The target is an Hpt domain-containing protein from Bauldia, possibly just one domain of it.

Target sequence: MSLHDAPPATSRRRLDAHRRPPIDMEHLKRQTFGDAELERRVLALFSREALRLVEKLKTTEAIDQRREVAHAIVGSARNVGAFPMADLAAQIEQSHAPVAGRLKALEQSVARTRDFISQYLGEG

Starting nanobody, numbered sequentially along the chain: EVQLVESGGGLVQAGGSLRLSCAASGFTIRDYGVTWYRQAPGKEREWVAAIIREDFTYYADSVKGRFTISRDNSKNTVYLQMNSLKPEDTAVYYCNVPESETKKNSESYWGQGTQVTVSS

Predicted structure:
């Protein structure tokens, strides 16, 4: 078995085209030097910060402030390997058009990422 | 020999600044995450700040915006710049390189600490 013994492969493969993991854990492991305690600290802090920032983004009307908040999300998400979230935030950062749909997508990505972190840390 | 040595503590007035150093010898600090902790008398050790690969940084809520962790790999040293100090920051500060399963000198995870005292 070469695929890390991933038994529900059929279910995972049917959904892989539309779903990246919320956090690339191999990336995070590299960033934290394989230090499990540091990894858990980083995840907990990121989970709170991501929520804070997306809520701030929802109430930000000035375009310059919106870009600044979106930029912060991009940076922190890329750092921990939350690449789907980072991509959505980058689309908002770069947009000159109304962003309501993109903001909803980002909110959902934040929620999904936070749920993943909660389960990973055993807070479920 | 593998060591971490903290220095730079002292007595400072509230609102003041100090820079702590965590100097590593016997291993390359660049290859590890480095964490600062502090412990006040009668309290549990508190996580303060960490620096990870590519020098990304993380801070406890109580110090965010006031403290800055950084790394100078040419000096094999991590710094904690502490600004706007408050009496509540009074503690012994420790740097820590968490145990690595791949390193044979795992016994050097903690220094002896450096005292920071902030008077009002």

Every structure and binding outcome here is computed, and none is measured.

## Design 1

When we change the binder's tyrosine 58 to serine, in CDR2, the predicted complex is far weaker. Tyr58 lies against the target's helical Val42 and Leu45 and hydrogen-bonds to its Asn79. Serine probably reaches none of them, and the model cannot place the variant reliably. The starting nanobody remains the incumbent, our best so far.

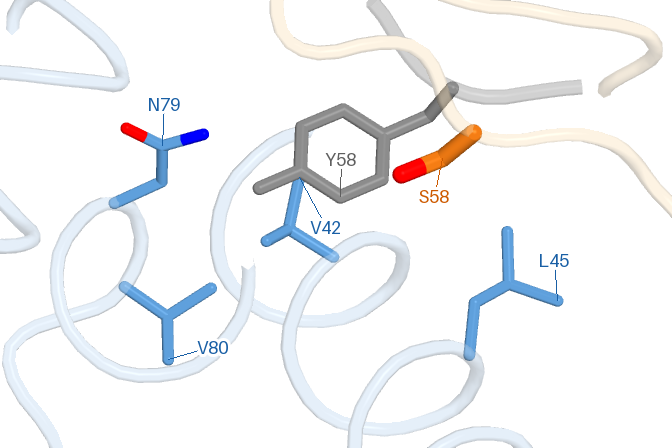
Tyrosine 58 to serine, with the old side chain gray, the new one orange, and target Val42, Leu45, Asn79 and Val80 blue. Dashes in these pictures mark polar contacts in a single prediction; the text counts only contacts that most of the models share.

## Design 2

Here, changing glutamate 99 to arginine and serine 100 to threonine, both in CDR3, raises predicted binding. Position 99 has no lasting target contact before or after. Ser100 has none either, but Thr100 rests against Asp35 in a target loop. That contact may help, as may replacing a negative charge near an acidic residue; we cannot separate the two. Both substitutions enter the incumbent.

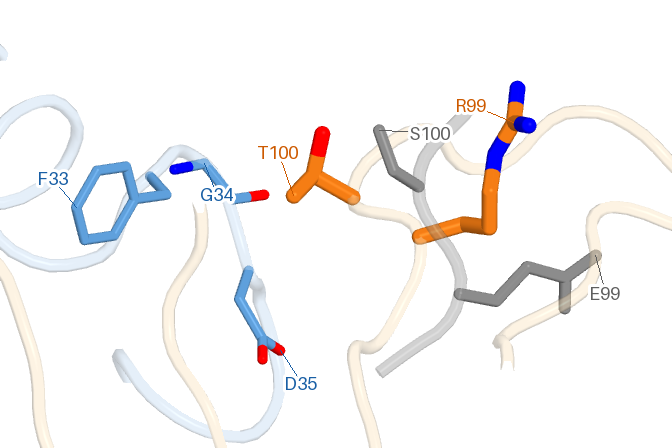
Glutamate 99 to arginine and serine 100 to threonine, with target Phe33, Gly34 and Asp35.

## Design 3

With aspartate 31 to asparagine and tyrosine 32 to tryptophan, computed affinity declines relative to the incumbent. Both CDR1 positions only graze the target's Phe33, before and after, so the contacts do not explain the loss. We keep neither.

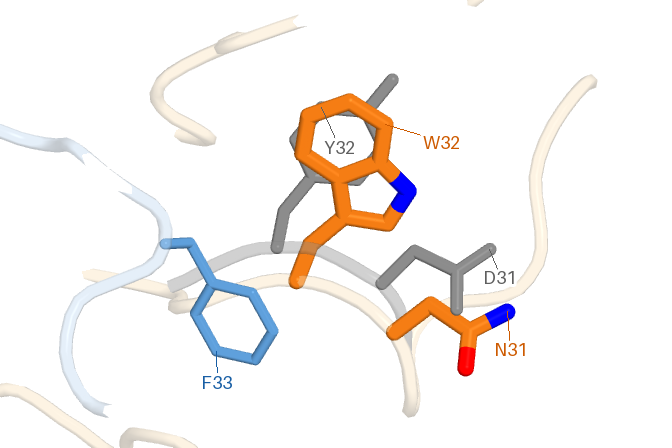
Aspartate 31 to asparagine and tyrosine 32 to tryptophan, with target Phe33.

## Design 4

Next come aspartate 31 to leucine and isoleucine 52 to tryptophan, and predicted binding falls far below the incumbent's. Asp31 is peripheral, but Ile52, in CDR2, sits against the target's Gln31 and Leu38. The variant finds no convincing position on the target. Tryptophan may be too bulky here, though the pair leaves the cause open. Both are dropped.

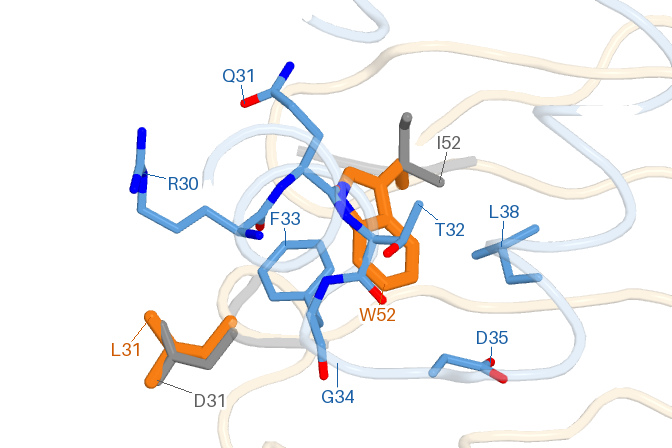
Isoleucine 52 to tryptophan and aspartate 31 to leucine, laid onto the earlier pose, with target Gln31, Phe33, Leu38 and neighbors.

## Design 5

With phenylalanine 56 to tryptophan in CDR2, the binder is expected to bind far worse. Phe56 leans on the target's Asn79, while the Trp56 variant has no dependable placement. The larger ring perhaps needs room that this version of the binder cannot give it. The incumbent stands.

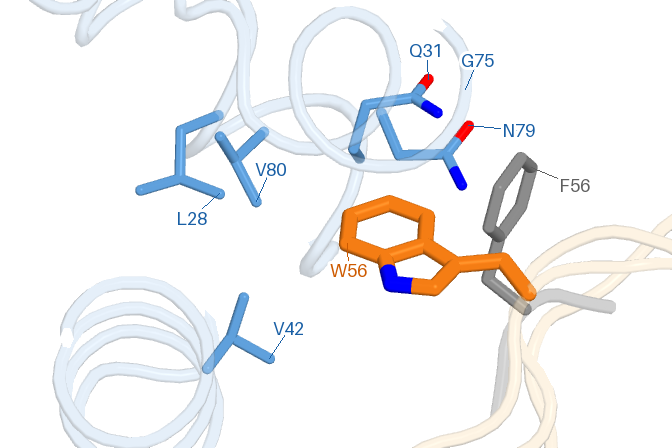
Phenylalanine 56 to tryptophan, with target Leu28, Gln31, Val42, Asn79 and Val80.

## Design 6

If the binder takes on tyrosine 32 to methionine, glycine 33 to leucine, arginine 53 to tyrosine and phenylalanine 56 to arginine, its predicted engagement is severely impaired. The binder's Tyr32 and Gly33 only brush the target, but Arg53 hydrogen-bonds to the backbone of target Arg30 and Gln31 and lies against Gln31 and Phe33. The ring beside target Asn79 also gives way to a charge. No reliable complex emerges, and we cannot single out a cause. Nothing carries forward.

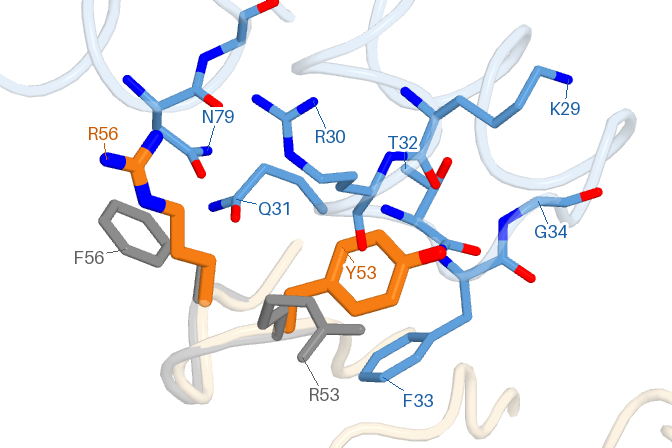
Arginine 53 to tyrosine and phenylalanine 56 to arginine, laid onto the earlier pose, with target Arg30, Gln31, Phe33 and Asn79.

## Design 7

When aspartate 31 to asparagine, isoleucine 52 to leucine, tyrosine 58 to asparagine and threonine 100 to proline are introduced, the modelled complex is far weaker. Its geometry is too uncertain to read contacts. Losing Tyr58's ring over target Val42 and Leu45 could matter, as could stiffening CDR3 beside target Asp35. We discard the set.

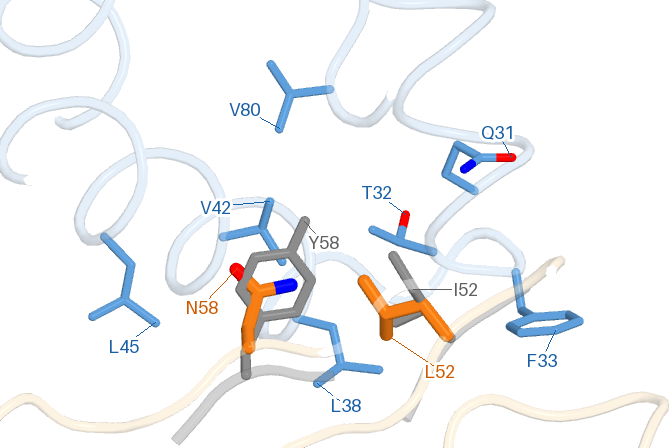
Isoleucine 52 to leucine and tyrosine 58 to asparagine, with target Gln31, Leu38, Val42 and Leu45.

## Design 8

Here proline 98 to arginine, in CDR3, raises predicted binding sharply. Pro98 merely rests against the target's Asp35. Arg98 keeps that contact and adds a salt bridge to the same residue. Since this substitution comes alone, it earns the credit, most likely by pairing a positive charge with an exposed acid. It joins the incumbent.

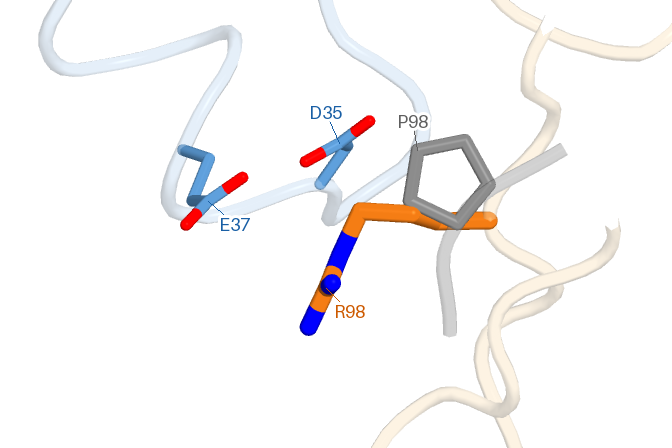
Proline 98 to arginine, with target Asp35 and Glu37.

## Design 9

With isoleucine 52 to leucine and phenylalanine 56 to tryptophan, computed affinity drops far below the incumbent's. Leu52 keeps the target's Leu38 but loses its Gln31. Trp56 adds contact with target Gly75 and a hydrogen bond to Asn79. So a new hydrogen bond does not guarantee a better design, and we keep neither substitution.

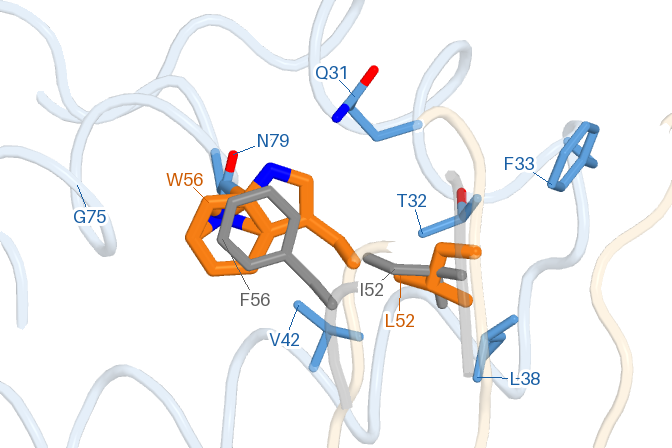
Isoleucine 52 to leucine and phenylalanine 56 to tryptophan, with target Gln31, Leu38, Gly75 and Asn79.

## Design 10

Now take tyrosine 58 to asparagine alone: in predicted binding, it badly underperforms the incumbent. Asn58 still meets the target's Leu45, but the Val42 contact and the hydrogen bond to Asn79 are gone. The shorter, polar side chain seems to leave hydrophobic surface uncovered, with nothing to fill in. Tyr58 stays.

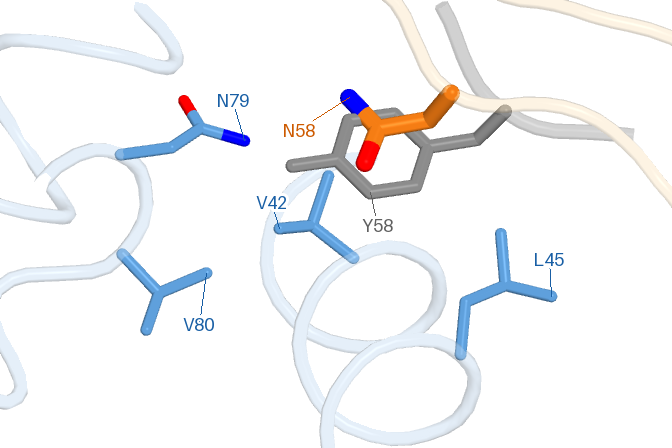
Tyrosine 58 to asparagine, with target Val42, Leu45, Asn79 and Val80.

## Design 11

With phenylalanine 56 to tryptophan, now alongside Arg98, the binder is expected to bind far worse. Trp56 reaches beyond target Asn79 to Gln31 and Val80, but the binder shifts. Arg53 loses its backbone hydrogen bond with target Gln31, Tyr58 its bond to target Asn79, and framework Lys64 its salt bridge with target Glu49. The ring apparently fits only at its neighbors' expense. The incumbent is unchanged.

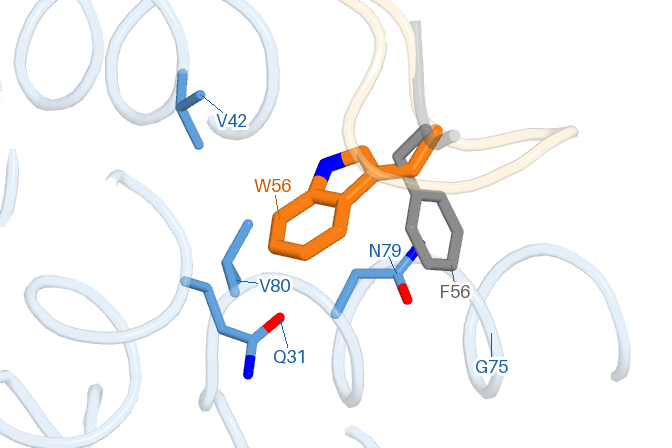
Phenylalanine 56 to tryptophan, with target Gln31, Val42, Asn79 and Val80.

## Design 12

If the binder takes on glycine 33 to alanine, isoleucine 52 to leucine, phenylalanine 56 to tryptophan and tyrosine 58 to asparagine, its predicted engagement is enhanced. Trp56 now spreads across the target's Leu28, Gln31, Val42, Asn79 and Val80. Asn58 meets target Val42 and Leu45, without the hydrogen bond to Asn79. Leu52 keeps target Gln31 and trades Leu38 for Thr32. Ala33, like the glycine, only skims target Phe33 and Leu38, and Arg53 loses its bond to the backbone of target Arg30.

Why should substitutions that lose separately gain together? Perhaps shrinking position 58 makes room for tryptophan, which in turn covers surface that tyrosine vacates. That is an inference, and the contributions of Ala33 and Leu52 are not isolated. The whole set enters the incumbent.

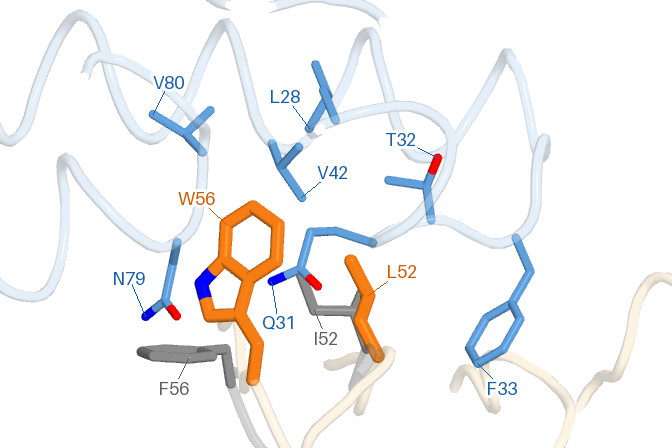
Phenylalanine 56 to tryptophan and isoleucine 52 to leucine, with target Leu28, Gln31, Thr32, Val42, Asn79 and Val80.

## Design 13

When the binder's arginine 30 to leucine and arginine 53 to isoleucine are introduced, the predicted complex is far weaker. Its Arg30, in CDR1, just grazes target Phe33, while Arg53 lies along target Gln31 and Phe33 and pairs backbones with Gln31. The variant cannot be placed with confidence. Isoleucine, branching close to the backbone, might disturb that pairing, though either substitution could be responsible. Both arginines stay.

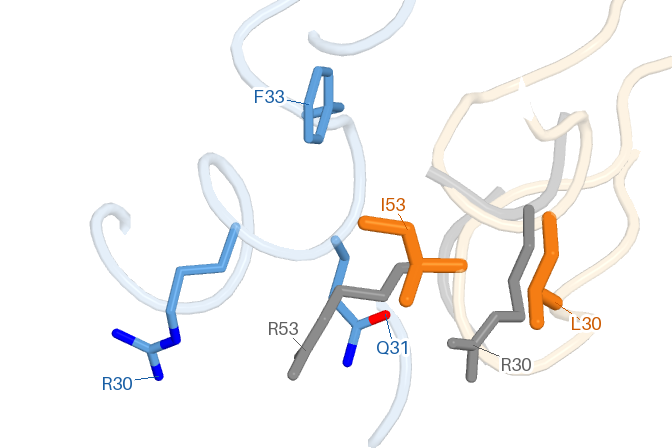
Arginine 53 to isoleucine and arginine 30 to leucine, with target Arg30, Gln31 and Phe33.

## Design 14

Here tyrosine 32 to histidine, threonine 35 to serine, leucine 52 to glutamate and arginine 98 to asparagine lower predicted binding steeply. The binder's Tyr32 and Thr35 have only glancing contacts. Leu52, however, sits against target Gln31 and Thr32, and Arg98 by now forms salt bridges with both target Asp35 and Glu37. No trustworthy placement results. Putting an acid into a packed site and removing a paired charge are both plausible causes. We keep the incumbent.

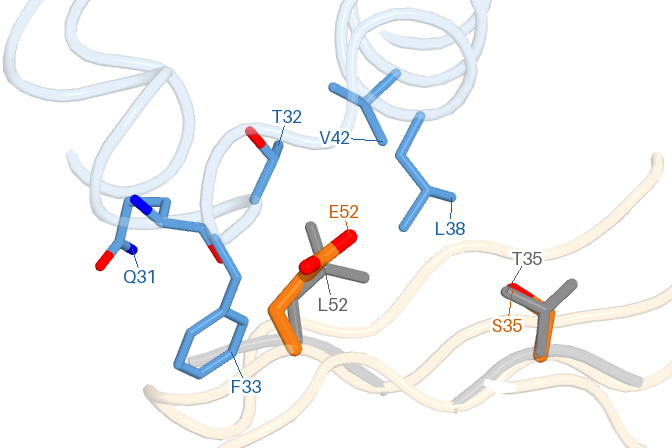
Leucine 52 to glutamate and threonine 35 to serine, laid onto the earlier pose, with target Gln31, Thr32 and Leu38.

## Design 15

With aspartate 31 to glutamate, arginine 53 to histidine, arginine 98 to lysine and threonine 100 to isoleucine, computed affinity is about on par with the incumbent's. Glu31 still only brushes target Phe33. His53 preserves arginine's contacts, including the backbone bond with target Gln31. Lys98 packs less against target Asp35 but keeps the salt bridges to Asp35 and Glu37. Ile100 settles against target Gly34 and Asp35, where threonine now only skims the loop. Preserving the key interactions probably explains the tie, and the incumbent stays.

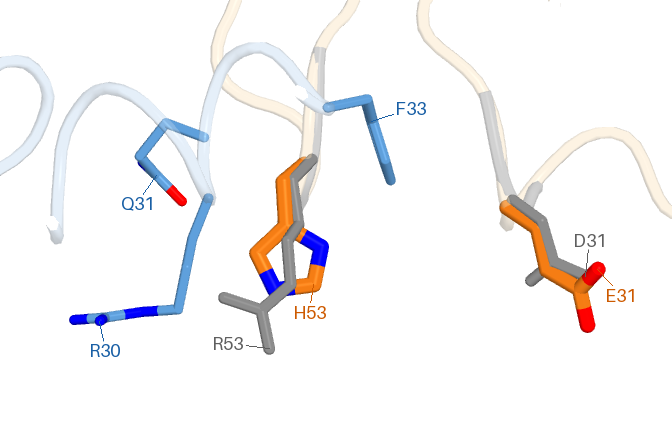
Arginine 53 to histidine and aspartate 31 to glutamate, with target Arg30, Gln31 and Phe33.

## What the target wants

The best overall is design 12, predicted to bind far better than the start, with a confidently modelled interface. It carries Ala33, Leu52, Trp56, Asn58, Arg98, Arg99 and Thr100.

Final sequence: EVQLVESGGGLVQAGGSLRLSCAASGFTIRDYAVTWYRQAPGKEREWVAAILREDWTNYADSVKGRFTISRDNSKNTVYLQMNSLKPEDTAVYYCNVRRTETKKNSESYWGQGTQVTVSS

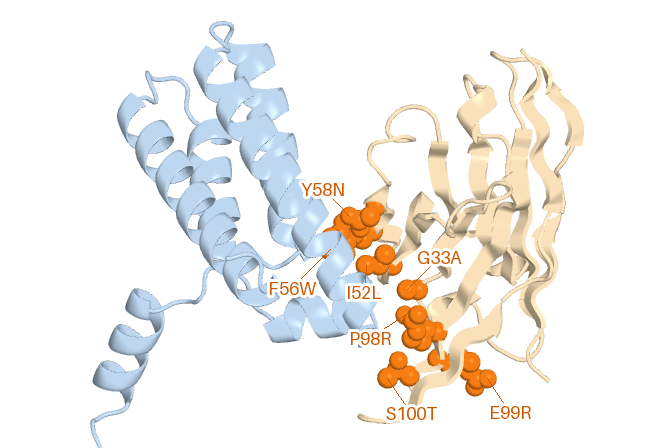
The final complex, target pale blue and binder pale orange, with side chains that differ from the start as orange spheres.

The predictions favor a positive charge at binder position 98, facing target Asp35 and Glu37: arginine gives the largest gain, and lysine appears tolerated. They favor a medium aliphatic side chain at 52 and, at 53, arginine or possibly histidine, keeping the backbone bond to target Gln31.

Over the target's Val42, Leu45, Asn79 and Val80, they favor treating binder positions 56 and 58 together. Phenylalanine with tyrosine serves, and tryptophan with asparagine does better in the company of Ala33 and Leu52. The framework, never varied, also contributes: Trp47 lies against target Arg41 and Leu45, while Asp61 and Lys64 pair with target Arg48 and Glu49.

The predictions disfavor enlarging 56 or shrinking 58 alone. Less certainly, since these come only in combinations, they disfavor a bulky or acidic residue at 52, tyrosine or isoleucine at 53, and losing the charge at 98.